Side-chain requirements for a minibinder against a sigma-70 region 4 protein

A binder for this site must cover a patch of hydrophobic and aromatic side chains while accommodating the charged groups around it, mostly arginines. Burying the patch can pay, but a charge stripped of water needs a partner. The site lies on helices of an RNA polymerase sigma-70 region 4 domain-containing protein from Micrococcales.

Target sequence: MSTIDSPTMEELRRLRSRRSVTDLSYQRVLRALAGEMTQSEIAAQLHVTQSAVSQALKTARNVEEVRPGFSGASPYEIAQRYAAGELDRERALDELVRWPYDAIARSDGYDALIVDEPATHTLEEVVRAYREGLIDQDMYVAVGRALRSSSA

Starting 92-residue minibinder: SYKGLSKKERELLALQEQFKTAAQHFIGDLKMFADDSEEEIEKMAERVKLVIKGKAGLDYPRKLVKKYKAKAMKESLKEMEKLEKKIKKAKS

Co-folded model of the target and the binder:
């Protein structure tokens, strides 16, 4: 139960994260329903045009599915759900440490043969989350230390 | 406090706070990417204070970037450099 005399930047940042992850959840549910219903049926129940549903589905096709065993499709999304208040610290840390990070792509003359992989998720997403204040420094460092211990 | 502070003084304080934030990102990166870095963290924290006072440059964090070769440290150093220049200009 929140009591608010005046808005705060902390509240605004939390709501921004909630809005982002709610949009992802909406898009995933919309896409799932489109496999069971026509776009016209969905539009009728949402009280929007069929064209609006078609547009939303185009955007939803690019949304990555939640990874089995995790709360999001990426380390960045896991950090967003933590910042939104959906995950406690222990769960978010566990997921960020367990995430199977891809290697960072390199650019040199020999790498011209490397095929870019769609939907790559590297440790750079944890750096981004830290820079954006989604996770604090202690959490950021804990992820790094756990990953270094695993890779030894 | 804001009492008695000019627009120029408020701008300088804001830039100094932004520099402290960039420096904390760098220190977090140092902790993240380096083993056994407590002495370097302490020296870096003291260097941040000296840079804000105009009594030191960024030569030490540049040395740390060369030592650890972490992309994240390089990026936070770039932000520190940008802000150091703005702080010097605001003091002139």
């Amino acid at each position: 139960m929140s009591t608010i005399d005046s808005p705060t930047m902390e509240e605004l940042r939390r709501l921004r994260s909630r809005r982002s992850v709610t949009d992802l959840s909406y898009q995933r549910v919309l896409r799932a329903l489109a496999g069971e219903m026509t776009q016209s049926e969905i539009a009728a129940q949402l009280h929007v045009t069929q064209s609006a549903v078609s547009q939303a589905l185009k955007t939803a096709r690019n949304v990555e599915e939640v990874r089995p065993g995790f709360s999001g499709a990426s380390p960045y999304e896991i950090a967003q759900r933590y910042a939104a208040g959906e995950l406690d610290r222990e769960r978010a840390l566990d997921e960020l440490v367990r995430w199977p990070y891809d290697a960072i792509a390199r650019s040199d003359g020999y790498d011209a043969l490397i095929v870019d992989e769609p939907a790559t998720h590297t440790l750079e997403e944890v750096v981004r989350a830290y820079r954006e204040g989604l996770i604090d420094q202690d959490m950021y460092v804990a992820v790094g230390r756990a990953l270094r211990s695993s890779s030894a | 406090s804001y009492k008695g502070l000019s627009k120029k003084e408020r701008e300088l304080l804001a830039l100094q706070e932004q520099f402290k934030t960039a420096a904390q990102h760098f220190i977090g990166d140092l902790k993240m990417f380096a083993d056994d870095s407590e002495e370097e963290i302490e020296k870096m924290a003291e260097r941040v204070k000296l840079v804000i006072k105009g009594k030191a440059g960024l030569d030490y964090p540049r040395k740390l970037v060369k030592k650890y070769k972490a992309k994240a440290m390089k990026e936070s150093l770039k932000e520190m450099e940008k802000l150091e220049k703005k702080i010097k200009k605001a003091k002139s």

All structures and binding outcomes here come from computational prediction, and none has been measured. Each variant is made from the best design so far, called the template, and compared with it. Edited positions belong to the binder. On the target, L123, V126, V127, Y130, Y140, V141, V143 and G144 form the patch, bordered by E124, R131, Q137, R145 and R148.

(1) K31->R/F33->R/A72->G alters two binder helices. In helix 1, K31 hydrogen-bonds to target Q137 and rests on V141, while F33 grazes L123, Y140 and R148. In helix 4, A72 lies against V127 and its backbone hydrogen-bonds to R131. The predicted effect is strongly negative, and no reliable complex emerges. Added positive charge near target arginines and a lost methyl group are both plausible causes.

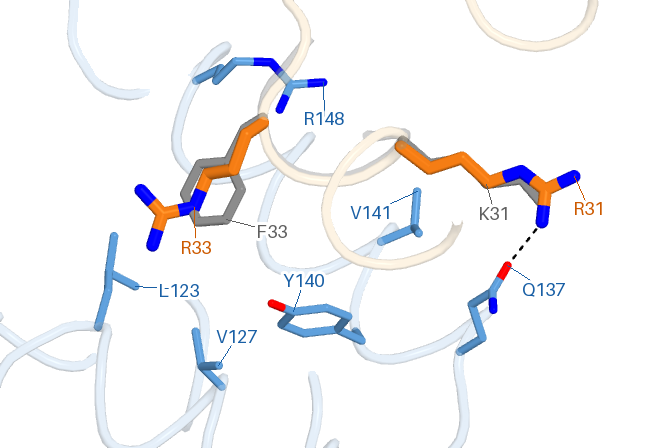
K31->R and F33->R near target L123, V127, Q137, Y140, V141 and R148, with old side chains gray, new ones orange and target residues blue. In every panel, a dashed line is a polar contact in that particular model; the description keeps to bonds found in a majority of the models.

(2) G28->D/K31->D/F33->D replaces the same K31 and F33, along with G28, which lightly contacts target Y130, Q137, Y140 and V141. The variant ranks far worse and cannot be placed with confidence. Although the site is bordered by arginines, these positions face largely uncharged surface, where burying carboxylates is probably costly.

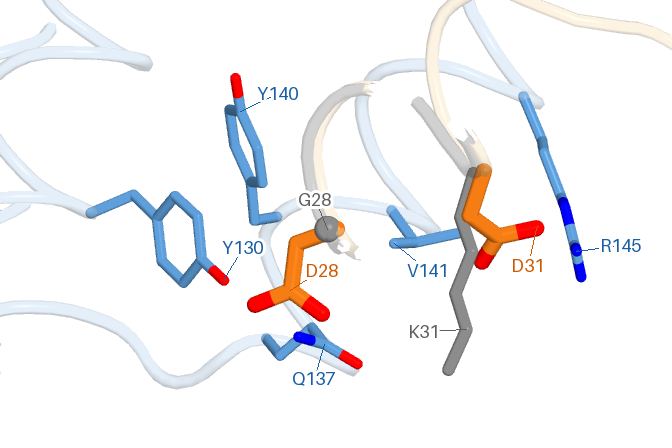
G28->D and K31->D laid onto the earlier pose, with target Y130, Q137, Y140, V141 and R145.

(3) In Q24->N/K71->E/L77->F, the old Q24 of helix 1 makes backbone hydrogen bonds with target Y130 and Q137. In helix 4, K71 leans on E124 and forms a salt bridge with it, whereas L77 has no lasting target contact. Predicted affinity rises, and this variant becomes the template. N24 keeps both backbone bonds and adds a hydrogen bond to Q137, while E71 and F77 stay clear of the target. The shorter amide may suit Q137, but no edit can be credited separately.

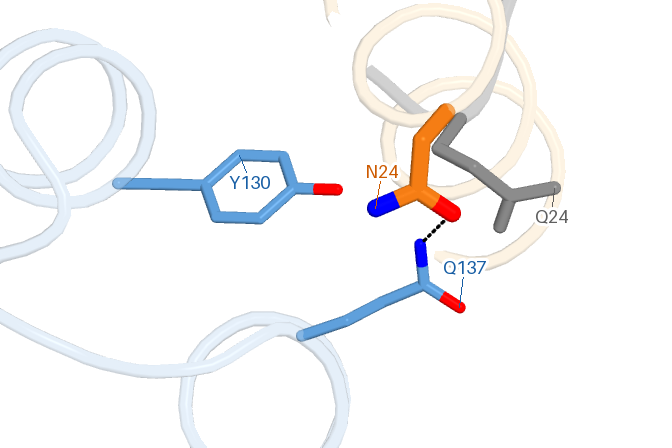
Q24->N beside target Y130 and Q137.

(4) D29->E/D35->Q changes two acidic residues. D29 in helix 1 pairs with target R131 and hydrogen-bonds to Y140, and D35 in the following loop pairs with R148. These edits are expected to hurt greatly. E29 merely rests against Y140, Q35 only brushes R148, and binder M32 loses L123. Binder E75 and S76 engage R131 instead, without making up the loss. Since glutamate keeps the charge, the precise reach of aspartate may be what matters at 29.

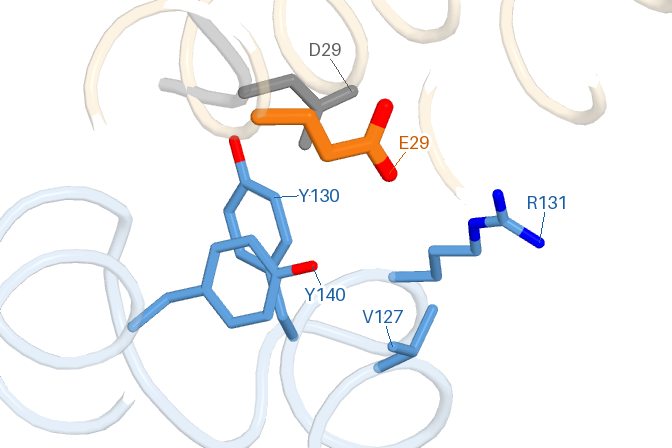
D29->E among target V127, Y130, R131 and Y140.

(5) D35->L alone removes the loop's salt bridge with target R148. The variant ranks about the same, so the template stands. L35 lies against R148, perhaps trading the ion pair for nonpolar contact. The bridge thus appears dispensable, which points to D29->E as the likelier source of harm in variant 4.

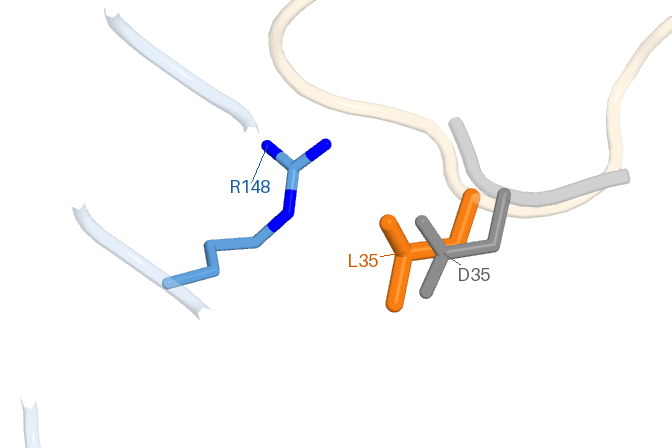
D35->L beside target R148.

(6) F33->N/A34->V edits the end of helix 1, where F33 grazes target Y140 and R148, and the loop, where A34 has no persistent contact. Predicted affinity is essentially unchanged, and neither edit is kept. Both new residues skim R148. Binder E38 gains a salt bridge with R145, possibly offsetting the loss of the D35–R148 bridge, the added N24–Q137 bond and the A72–V127 contact.

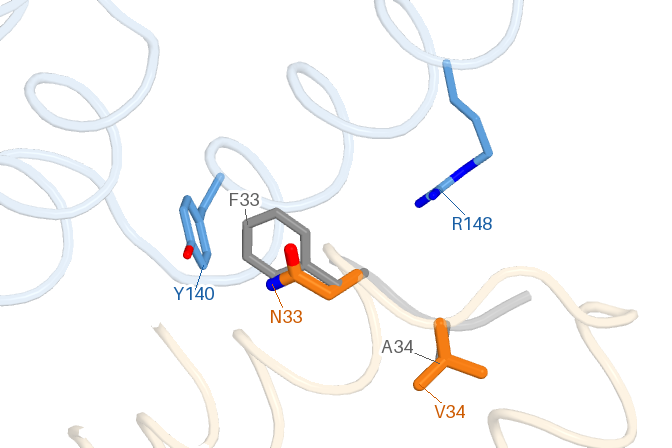
F33->N and A34->V near target Y140 and R148.

(7) I27->L/E71->K changes I27 in helix 1, which only brushes target Q137, and E71, which makes no regular contact. The result is a better predicted binder and the new template. L27 remains peripheral and N24 loses its added bond to Q137, but K71 again pairs with E124. Restoring an opposite charge is the obvious explanation, though leucine's greater helix propensity may also contribute.

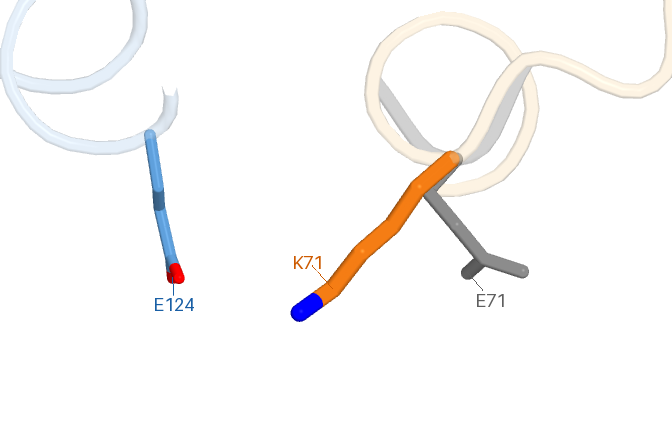
E71->K beside target E124.

(8) H25->P replaces a helix 1 imidazole that lies against target Y130 and R131. Predicted affinity falls sharply. P25 hardly reaches either residue, and the N24–Y130, K31–Q137 and K71–E124 interactions disappear. New backbone bonds from K31 and A34 to R148 and an E38–R145 bridge do not compensate. Proline probably distorts the helix as well as removing the ring's broad contact.

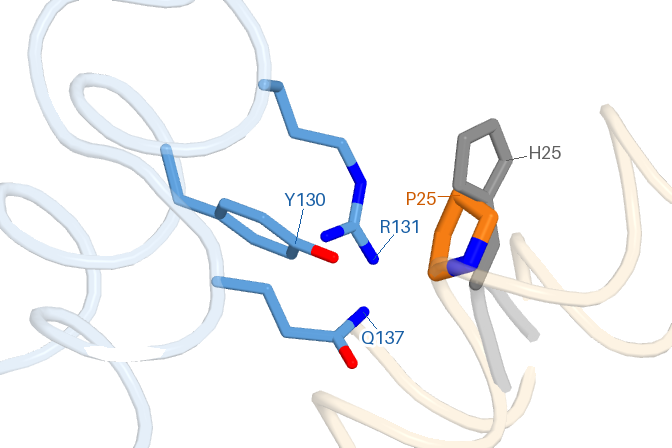
H25->P with target Y130, R131 and Q137, the old binder laid onto the new pose.

(9) H25->Y offers a different ring to the same two target residues. This variant ranks worse. Y25 still contacts both Y130 and R131, and the E38–R145 bridge forms, so the contacts do not explain the decline. The smaller imidazole may simply fit more closely.

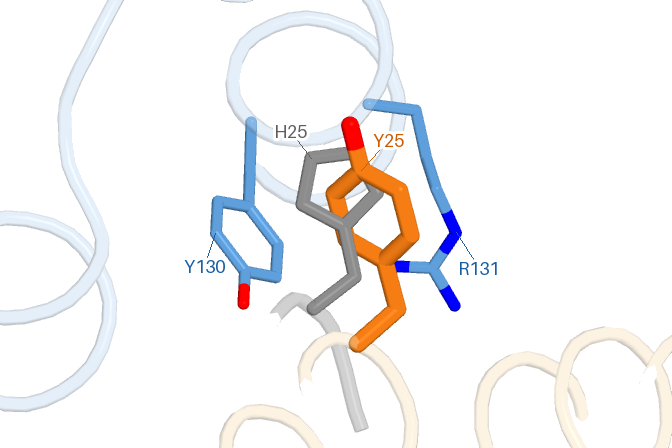
H25->Y against target Y130 and R131.

(10) M32->L edits a helix 1 residue that spans target L123, Y140 and G144 and makes a backbone hydrogen bond to R148. The predicted effect is strongly negative, with no dependable binding arrangement. Hydrophobicity alone seems insufficient here. Flexible, unbranched methionine can probably follow the surface over G144 in a way that branched leucine cannot.

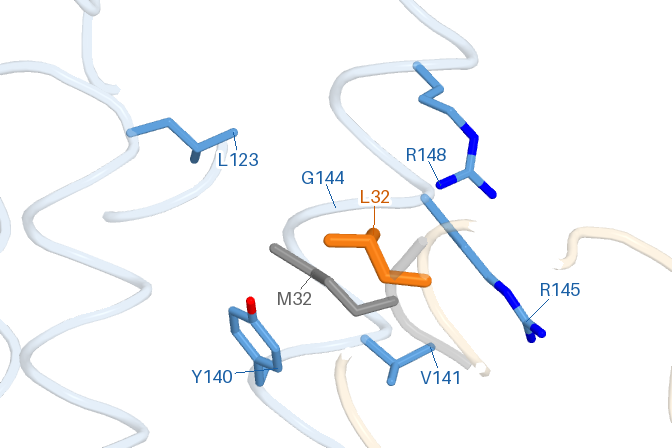
M32->L among target L123, Y140, V141, G144, R145 and R148.

(11) K31->N shortens the side chain that bonds to target Q137 and rests on V141. The predicted effect is neutral, and the edit is not retained. N31 loses Q137, keeps V141 and adds a backbone bond to R148. Binder M32 gives up L123 and its R148 bond but reaches V143, while E38 pairs with R145. Lysine's charge therefore seems unnecessary at this position.

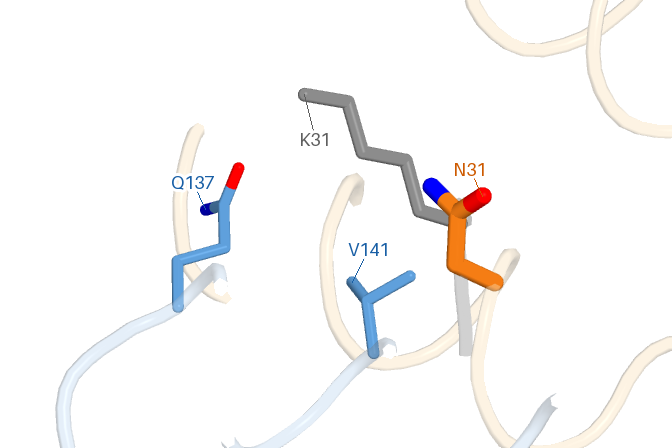
K31->N near target Q137 and V141.

(12) A72->P replaces the alanine that touches target V127 and bonds through its backbone to R131. The variant is a far poorer predicted binder, for which no trustworthy complex is obtained. Proline's ring probably disturbs helix 4 where its backbone comes close to the target.

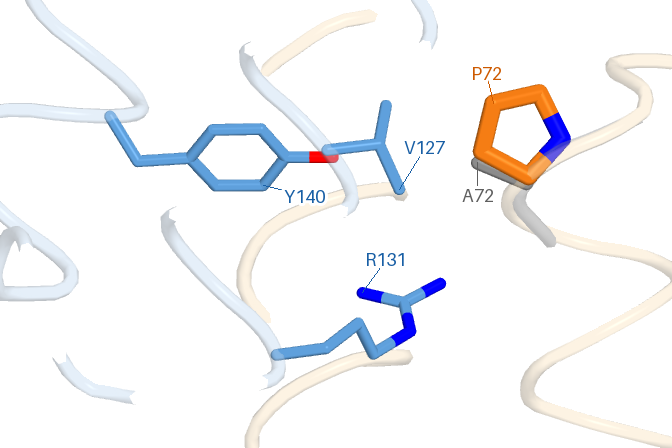
A72->P laid onto the earlier pose, with target V127, R131 and Y140.

(13) M44->Q changes a helix 2 residue with no sustained target contact. The edit is expected to help, and the variant becomes the template. Q44 also stays off the target, but a K31 backbone bond to R148 and the E38–R145 bridge appear. The effect is presumably indirect, perhaps a small shift in helix packing. Both contacts also occur in variant 8, so they do not guarantee a gain.

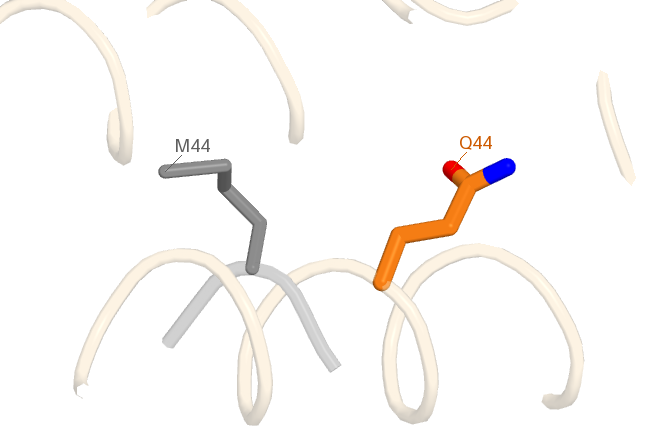
M44->Q, with the old binder laid onto the new pose and no target residue close enough to draw.

(14) M32->F/E38->Q/A72->G alters three contacts: M32 on target L123, Y140 and G144, E38 of helix 2 paired with R145, and A72 on V127. Predicted affinity falls. F32 keeps Y140 and G144 but exchanges L123 for V126, and binder F33, which contacts L123 in the template, loses it too. Q38 makes only a hydrogen bond to R145, and G72 loses V127, although the backbone bonds at 32 and 72 survive. Poorer coverage of the patch and the lost ion pair may share responsibility.

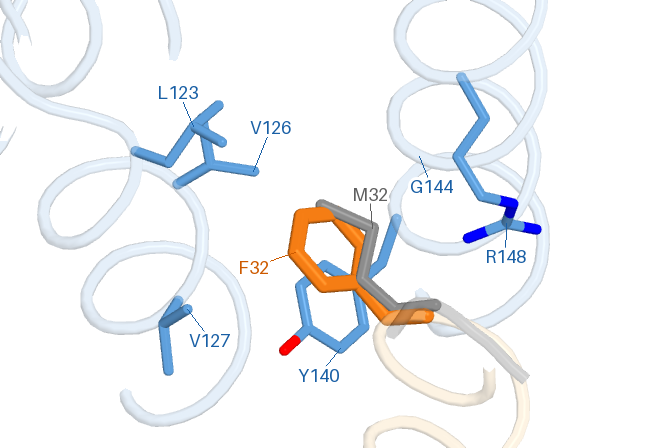
M32->F among target L123, V126, V127, Y140, G144 and R148.

(15) G28->A/A70->S/A72->Q enlarges G28, which skims target Y130, Q137, Y140 and V141, loop residue A70, which has no settled contact, and A72, next to V127 and R131. The variant ranks far worse. A28 presses on Y130, Q137 and Y140, and S70 remains free. Q72 keeps V127 and bonds to E124 but loses its backbone bond to R131. The N24–Y130 bond and F33–L123 contact also vanish, suggesting that added bulk props the surfaces apart.

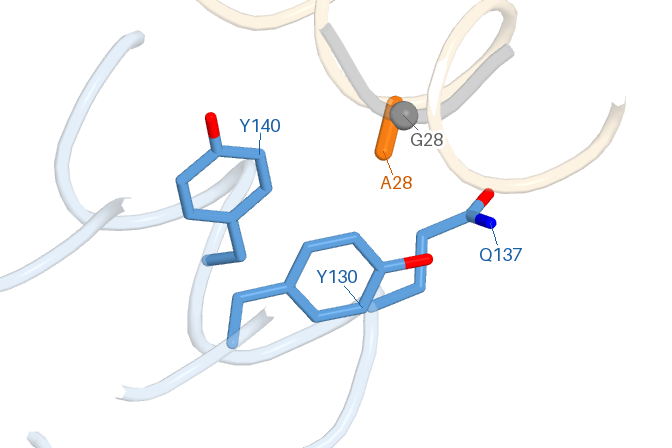
G28->A against target Y130, Q137 and Y140.

(16) G28->A/K31->M/A72->Q combines the same edits at 28 and 72 with replacement of K31, which contacts target Q137, V141 and R148. The predicted effect is strongly negative. A28 again meets Y130, Q137 and Y140, Q72 keeps only V127, and M31 loses the Q137 bond. Binder M32 reaches V126, but N24 loses both backbone bonds. The two edits shared with variant 15 are the likeliest cause, although neither is tested alone.

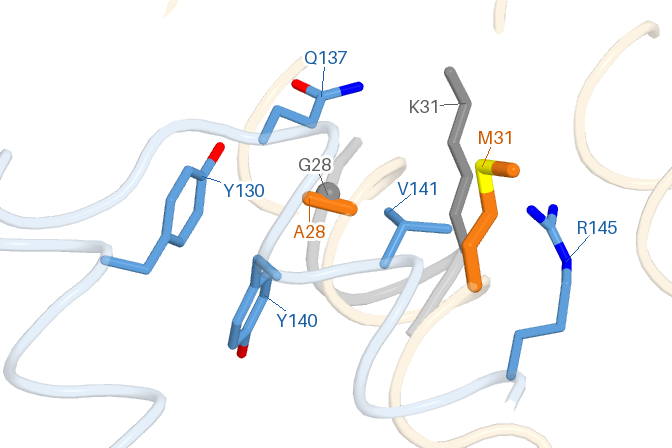
G28->A and K31->M near target Y130, Q137, Y140, V141 and R145.

The best design is variant 13, which carries Q24->N/I27->L/M44->Q/L77->F, with K71 restored. It ranks far better than the starting design, and its interface is predicted with confidence.

Final sequence: SYKGLSKKERELLALQEQFKTAANHFLGDLKMFADDSEEEIEKQAERVKLVIKGKAGLDYPRKLVKKYKAKAMKESFKEMEKLEKKIKKAKS

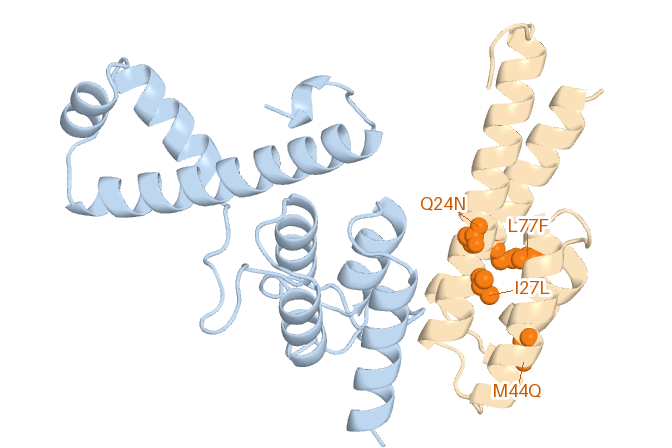
The final complex, with the target pale blue, the binder pale orange and side chains that differ from the start as orange spheres.

For this target, the predictions favor a close-fitting helix 1, with histidine at 25 against target Y130 and R131, and flexible methionine at 32 across L123, Y140 and G144. They also appear to favor a short acid at 29 for R131 and Y140, glycine at 28, and alanine at 72 against V127, with backbone bonds from 24 and 72 left intact. At the rim, binder K71 and E38 complement target E124 and R145, though neither bridge is tested alone. There is more freedom at 31, 33 and 35, where certain uncharged replacements are tolerated, even though F33 covers L123 and V127 in the final model. The predictions argue against proline at 25 or 72, tyrosine at 25 and leucine at 32. Less directly, they disfavor new charges over the hydrophobic patch, a longer acid at 29, and added bulk at 28 and 72.